Reading side-chain swaps in a minibinder against a Roseibacillus protein

The target is nucleoid-associated protein GCM10007100_28140 from Roseibacillus, or possibly one domain of it: MNIAKLMEQAKKLQEAQADLSSKTVEASDPSGKVTVVANGAGEIQSLTIDPAIVSADDTEFLQNLVMSTCNSALKEARESAAKDMAANLNIPGLG

The starting design is an 88-residue minibinder: SSDLEDIEKNLKEYLEEIEEALPEELGSIEEYKEALEEVKKAADKVIKAIKDDDDDDEIDDAILDFYRNLFKFFQKVIVLLLQKKLSQ

In silico complex, binder last:
């Protein structure tokens, strides 16, 4: 690898790194009652719960549904971020 | 198992190419070596996460950590190249 290629890779990586916070994914539970938006930096940006499923009689269900949806959103955001970083450097098999 | 061997080979070859190219451009300047060692450690963690069959979240975290360290390393190399040019 020569220095010109190295600098091109550095530029591509810098651009991909700068974009992580602005790229988001959205995940919902199967019924669409909980929606979570997360970004490539691993931050939850929003959580929306349909009031129809909020019940004092069933808090464990709500807690599990929210946790599951958050984990799904963060997983998808992480996957997307890893793929974007790999695509910018084109390291075979890493992404 | 062949996927792991390919990933390990590709990561090692990539880092080897970088390490061999730097003395040609930086001469006796060696201040990048600590950052390069951190990249190598992060690459080993990616390989270990895949070998240990960690879940996809753990593997993706290791991959992101590798790119974060590679980014810091590139920043260091750019600064050293600029400093060398300015001293000429």
């Amino acid at each position: 690898m020569n220095i010109a290629k190295l600098m091109e890779q550095a530029k591509k990586l810098q651009e991909a790194q700068a974009d992580l916070s602005s790229k988001t994914v959205e995940a919902s539970d199967p019924s669409g009652k909980v929606t979570v938006v997360a970004n490539g930096a691993g931050e939850i940006q929003s959580l929306t719960i349909d009031p129809a499923i909020v019940s004092a009689d069933d808090t464990e269900f709500l807690q599990n549904l929210v946790m599951s949806t958050c984990n799904s959103a963060l997983k998808e955001a992480r996957e997307s971020a890893a793929k974007d970083m790999a695509a910018n450097l084109n390291i075979p098999g890493l992404g | 198992s062949s996927d792991l061997e390919d990933i390990e080979k590709n990561l090692k070859e990539y880092l080897e190419e970088i390490e061999e190219a730097l003395p040609e451009e930086l001469g006796s300047i060696e201040e990048y070596k600590e950052a390069l060692e951190e990249v190598k450690k992060a690459a080993d963690k990616v390989i270990k996460a895949i070998k240990d069959d960690d879940d996809d979240d753990e593997i993706d975290d290791a991959i992101l950590d590798f790119y974060r360290n590679l980014f810091k390393f590139f920043q260091k190399v750019i600064v050293l190249l600029l400093q060398k040019k300015l001293s000429q």

The site is largely helical and oily. It takes in the target's opening stretch from M1 to Q17, a later helical stretch containing R78, A82, M85 and L89, and a loop carrying I91, P92 and L94. The binder meets it mainly with its first and fourth helices. Every structure and binding effect described here comes from computation, and none is an experimental finding. Each design is built on the best one so far, the incumbent, and judged against it.

1. Problem: The binder's I18, in helix 1, rests against target M1 and L6, while its loop residue L22 only grazes L6. Determine whether predicted binding rises after swapping I to V at position 18 and L to R at position 22. Solution: No, it falls, and the starting design stays. No reliable bound arrangement emerges. Trimming one oily side chain and charging another may suit this nonpolar patch poorly, but the effects cannot be separated.

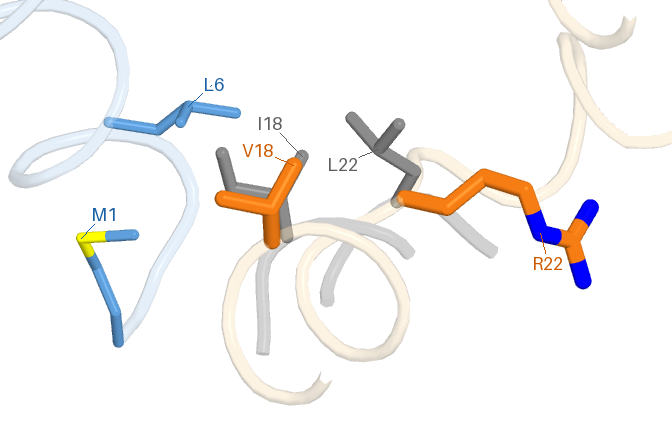
I to V at position 18 and L to R at position 22 near target M1 and L6, with old side chains gray, new ones orange and target residues blue. Each close-up shows one of several predicted models, with close polar atoms joined by dashes; the description keeps to bonds found in a majority of the models.

2. Problem: The binder's L70, in helix 4, leans on target L13. If we swap L to I at position 70, would you expect a stronger or weaker binder? Solution: Weaker, by prediction, so leucine stays. The model cannot place this design with confidence, leaving no contacts to interpret. Isoleucine is just as large and oily but branches nearer the backbone, so shape may be the difficulty.

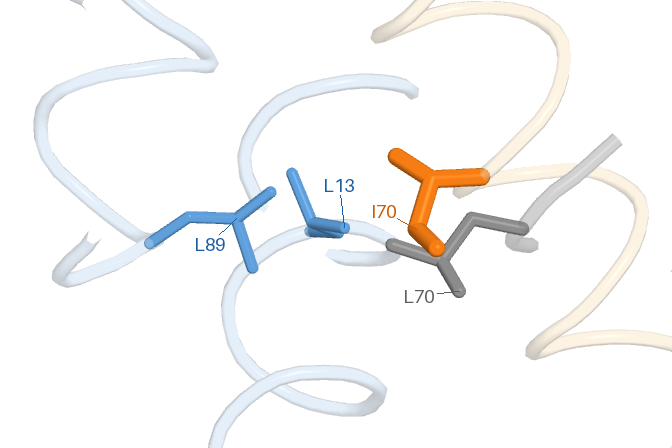
L to I at position 70, with target L13 and L89.

3. Problem: The binder's Y14, in helix 1, lies against target M1, Q9 and I91 and hydrogen-bonds to Q9. Does swapping Y to Q at position 14 cost us anything in predicted binding? Solution: Yes, a great deal, and the swap is dropped. The complex has no dependable predicted geometry. Glutamine can form hydrogen bonds too, so the loss plausibly reflects the missing ring, which bridges the two ends of the target chain.

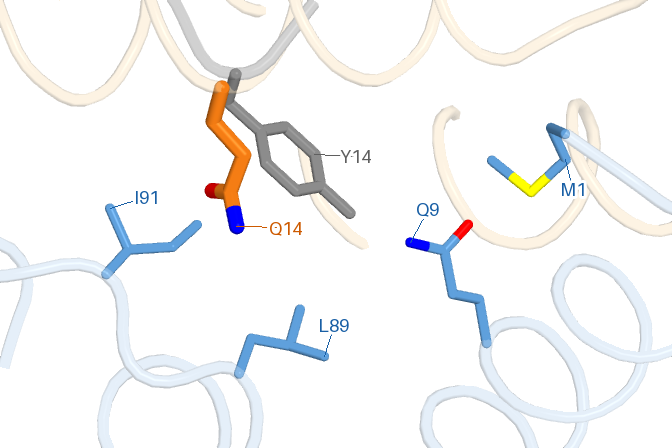
Y to Q at position 14, with target M1, Q9, L89 and I91.

4. Problem: The binder's F66, in helix 4, touches I91 and L94 in the target's loop. Determine whether predicted binding rises after swapping F to Y at position 66. Solution: No, it stays about flat, and phenylalanine is kept. Tyrosine holds L94 but lets go of I91, while helix 1 rearranges its contacts with target P92 and G93. The loop seems able to adjust to the added hydroxyl without profiting from it.

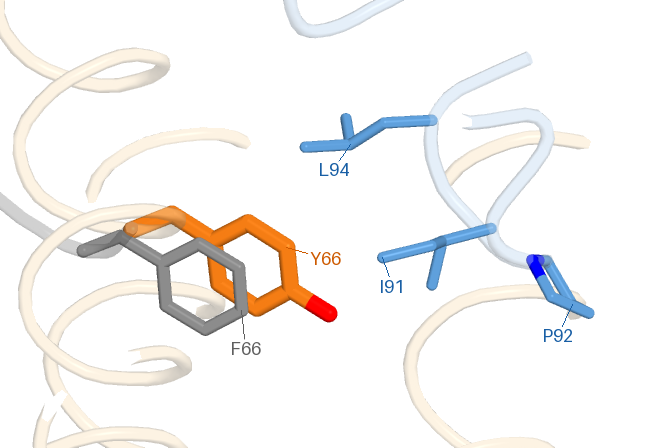
F to Y at position 66, with target I91, P92 and L94.

5. Problem: The binder's D57, in helix 4, touches target K75 and forms a salt bridge with R78. Would swapping D to E at position 57 give a stronger or weaker binder in the model? Solution: Neither; it is comparable, and the incumbent stands. Glutamate loses K75 but preserves the salt bridge. Arginine is long and flexible, so it can probably meet an acid of either length.

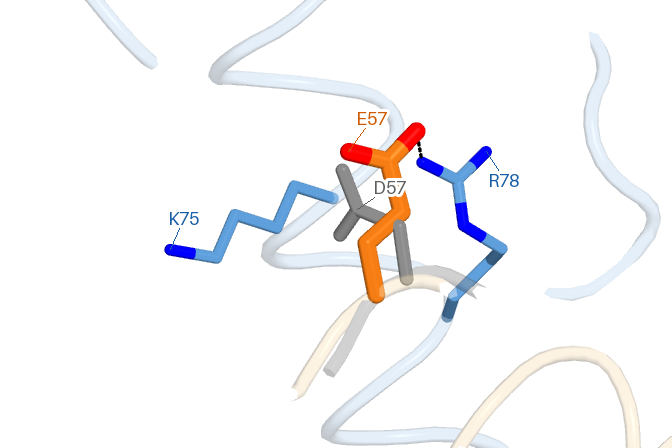
D to E at position 57, with target K75 and R78.

6. Problem: Besides D57, with its salt bridge to target R78, helix 4 carries Y67, nestled among target L13, M85, A86, L89 and L94. Does swapping D to S at position 57 and Y to F at position 67 cost any predicted binding? Solution: No, it gains, and this becomes the incumbent. S57 hydrogen-bonds to R78, while F67 keeps the tyrosine's partners and adds I91. Farther away, binder A21 and L22 meet target N2 and L6, and binder E25 and L81 leave I3. Removing a hydroxyl from an oily pocket is a reasonable explanation, though neither swap can be credited alone.

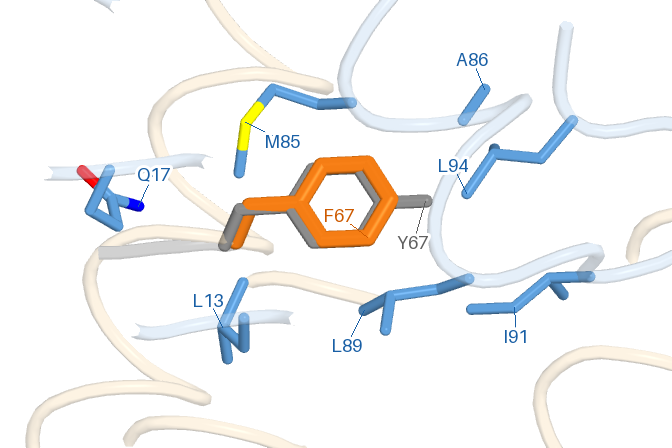
Y to F at position 67, with target residues including L13, M85, A86, L89, I91 and L94.

7. Problem: In binder helix 4, R68 just brushes target Q17, and L70 sits against target L13. Determine whether predicted binding rises after swapping R to Y at position 68 and L to F at position 70. Solution: No, it falls sharply, and both swaps are discarded. Y68 finds no lasting partner, while F70 touches L13 and L89. The binder's S57 and D60 lose their hold on target R78, and D60 comes near the like-charged target E79. The added rings may shift the helix, but either could be responsible.

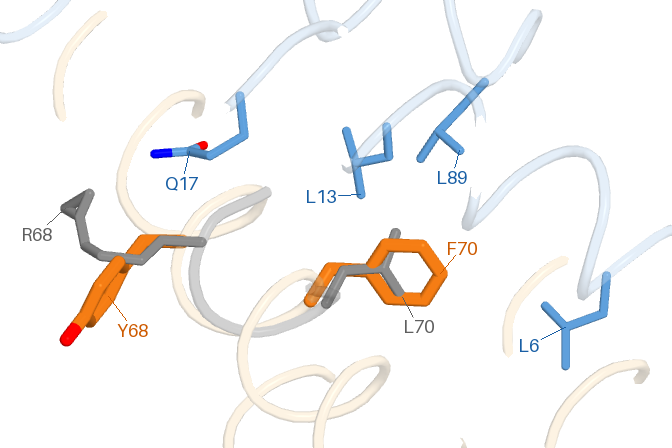
R to Y at position 68 and L to F at position 70, with target L6, L13, Q17 and L89.

8. Problem: The binder's L70 contacts target L13, and I78, farther along helix 4, skims target M7. If we swap L to I at position 70 and I to Y at position 78, is the predicted binder stronger or weaker? Solution: Much weaker, so neither is kept. I70 still reaches L13, but Y78 makes no consistent contact. Binder F67 loses target I91, and binder E17 loses M1. Isoleucine at 70 fared poorly alone in design 2, so it is a suspect, although the tyrosine may add to the damage.

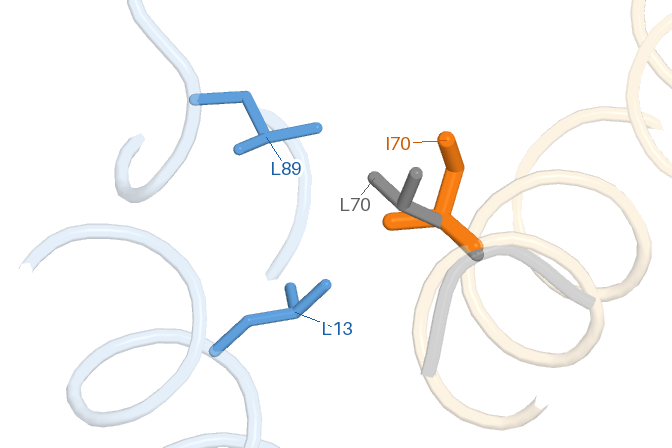
L to I at position 70, with target L13 and L89.

9. Problem: The binder's F67 occupies the pocket lined by target L13, M85, A86, L89, I91 and L94. Does swapping F to M at position 67 cost us anything in modelled binding? Solution: Yes, binding is lost, and F67 remains. Methionine reaches most of the pocket but misses I91. The neighbouring F66 also loses I91, and binder F71 leaves target Q17, although L70 picks up L89. A flexible chain probably fills this space less firmly than a flat ring.

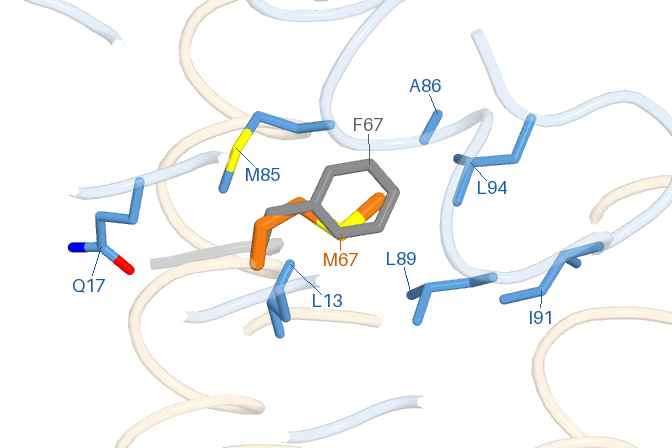
F to M at position 67, with target residues including L13, M85, A86, L89, I91 and L94.

10. Problem: The binder's R68 has only glancing contact with target Q17. Determine whether predicted binding rises after swapping R to N at position 68. Solution: No, it is about level, and arginine stays. Asparagine is equally distant from Q17. Hydrogen bonds from binder N10 to the target's P92 backbone and from binder S57 to R78 disappear with little consequence, hinting that neither is decisive.

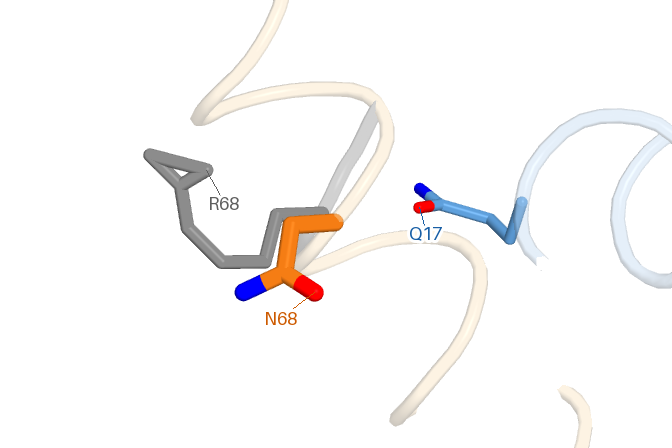
R to N at position 68, with target Q17.

11. Problem: The binder's A21, near the end of helix 1, touches target N2. Would you predict a stronger or weaker binder after swapping A to V at position 21? Solution: Neither; the prediction is much as before, and alanine is retained. Valine touches N2 and nothing new. There appears to be room for its extra carbons, but no oily partner to reward them.

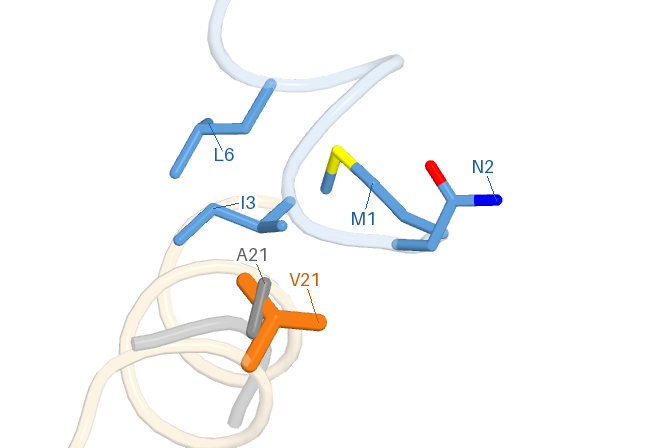
A to V at position 21, with target M1, N2, I3 and L6.

12. Problem: The binder's N10, in helix 1, rests on target P92 and hydrogen-bonds to its backbone. Does swapping N to F at position 10 cost any predicted binding? Solution: No, it gains, and the design takes over as incumbent. The hydrogen bond goes, but the ring spreads across target L89, I91 and P92. Binder I7 moves from target G93 to L94 and L22 gains I3, while Y14 gives up I91 and E17 gives up M1. Covering the oily loop is apparently worth more than one polar bond.

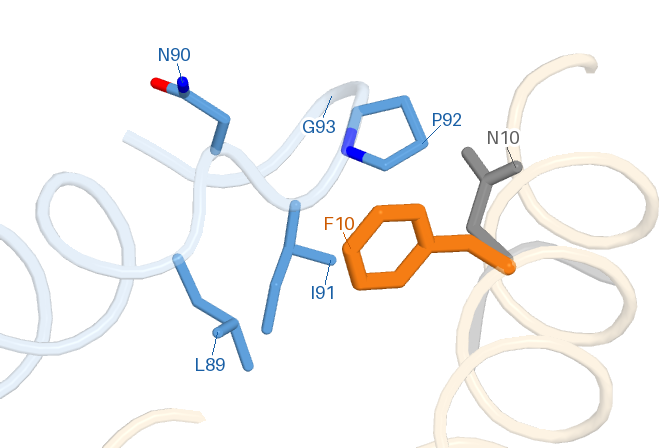
N to F at position 10, with the target stretch from L89 to G93.

13. Problem: The binder's F10 now covers target L89, I91 and P92, and F71 in helix 4 touches target Q14. Determine whether predicted binding rises after swapping F to E at position 10 and F to Y at position 71. Solution: No, it falls, and both are set aside. E10 keeps P92 and hydrogen-bonds to the target's G93 backbone, but uncovers L89 and I91. Y71 contacts target L13, Q14 and Q17. Design 12 suggests that losing the ring at 10 matters, though the tyrosine's share is unknown.

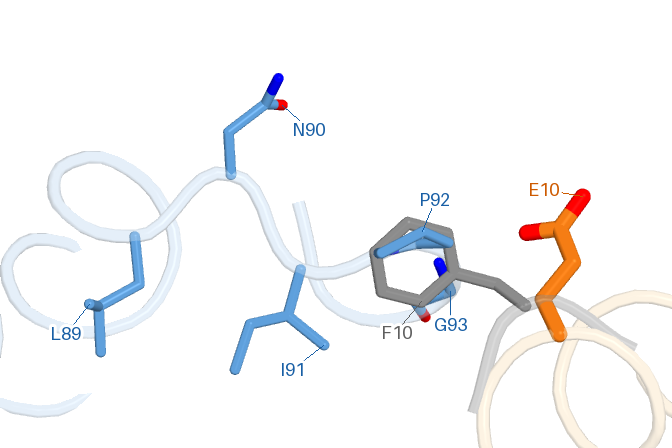
F to E at position 10, with the target stretch from L89 to G93.

14. Problem: The binder's R68 still sits at the fringe, scarcely reaching target Q17. If we swap R to H at position 68, is the modelled binder stronger or weaker? Solution: Neither; it is comparable, so the incumbent is unchanged. Histidine has no stable contact with the target, and binder D60 approaches target E79 without evident penalty. Together with design 10, this suggests that position 68 contributes little directly.

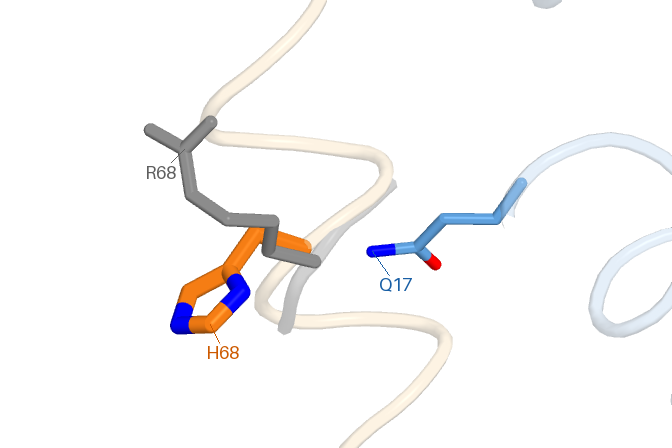
R to H at position 68, with target Q17.

15. Problem: In the incumbent, the binder's F71 touches only target Q14. Does swapping F to I at position 71 cost us anything in predicted binding? Solution: No, it brings a large gain, and this is the new incumbent. Isoleucine lies against target L13, Q14 and Q17. A compact, branched side chain may seat against this helix more snugly than a ring. The contacts alone do not explain the gain, since phenylalanine in the starting design and tyrosine in design 13 reach the same residues.

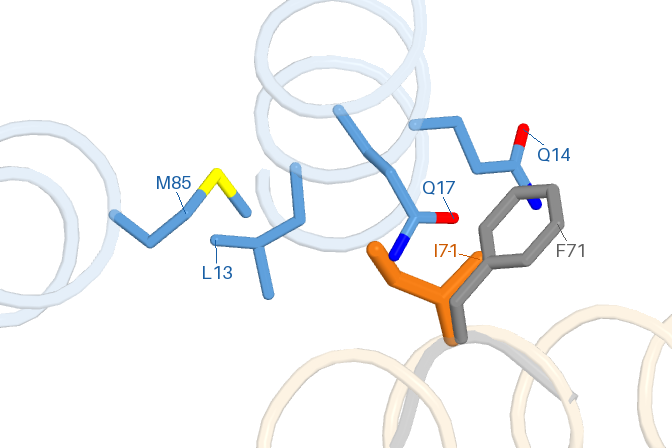
F to I at position 71, with target L13, Q14, Q17 and M85.

16. Problem: The binder's F74, in helix 4, covers target L6, A10 and L13. Determine whether predicted binding rises after swapping F to L at position 74. Solution: No, it stays roughly flat, and F74 is kept. Leucine holds L6 and A10 but loses L13, and binder L22 slips off target I3. The smaller side chain may suffice because other residues of helix 4 already cover L13.

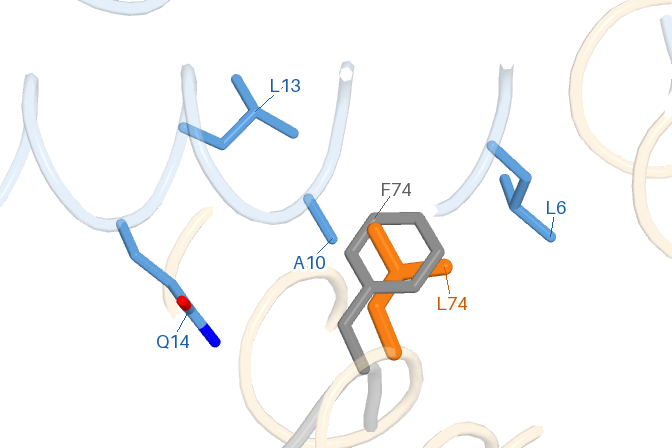
F to L at position 74, with target L6, A10, L13 and Q14.

17. Problem: The binder's A21 makes its small contact with target N2. Would swapping A to Y at position 21 give a stronger or weaker binder in the model? Solution: Weaker, and alanine stays. Tyrosine reaches both N2 and L6, and binder P23 meets target I3, but binder I18 loses L6 and L22 loses I3. Since valine was tolerated, the much larger ring likely displaces neighbours that were already well placed.

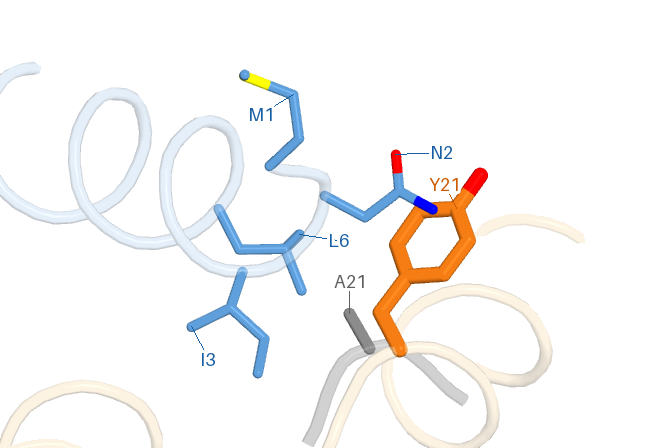
A to Y at position 21, with target M1, N2, I3 and L6.

Design 15 is the best overall, predicted to bind far better than the start and with a confidently modelled interface. It carries N to F at position 10, D to S at position 57, Y to F at position 67 and F to I at position 71.

Its sequence is: SSDLEDIEKFLKEYLEEIEEALPEELGSIEEYKEALEEVKKAADKVIKAIKDDDDDSEIDDAILDFFRNLIKFFQKVIVLLLQKKLSQ

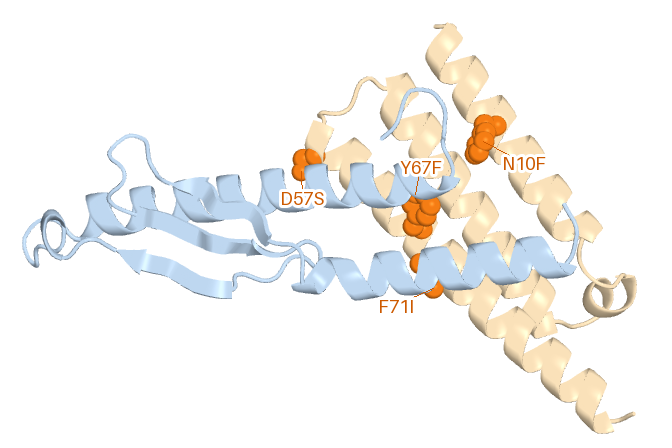
The whole final complex, with the target pale blue, the binder pale orange and side chains that differ from the start as orange spheres.

For this target, the predictions favor a well-fitted oily core. Binder position 67 does best with phenylalanine in the pocket around target L13, M85 and L89, and position 10 with phenylalanine over target L89, I91 and P92. Position 71 favors isoleucine against target L13, Q14 and Q17. Position 14 favors tyrosine, offering both a ring and a hydrogen bond to target Q9, and position 70 favors leucine on target L13. At the polar edge, binder S57 and D61 engage target R78, and a salt bridge from position 57 appears dispensable.

The predictions allow some freedom: phenylalanine or leucine at binder position 74, phenylalanine or tyrosine at 66, alanine or valine at 21, and arginine, asparagine or histidine at 68. They argue against glutamine at 14, methionine at 67, isoleucine at 70 and a large ring at 21. Charged side chains at 10 and 22, phenylalanine at 70 and tyrosine at 68 or 78 also deserve caution, although these appear only in paired swaps. Above all, they favor side chains that cover the target's nonpolar surface without pushing their neighbours off it.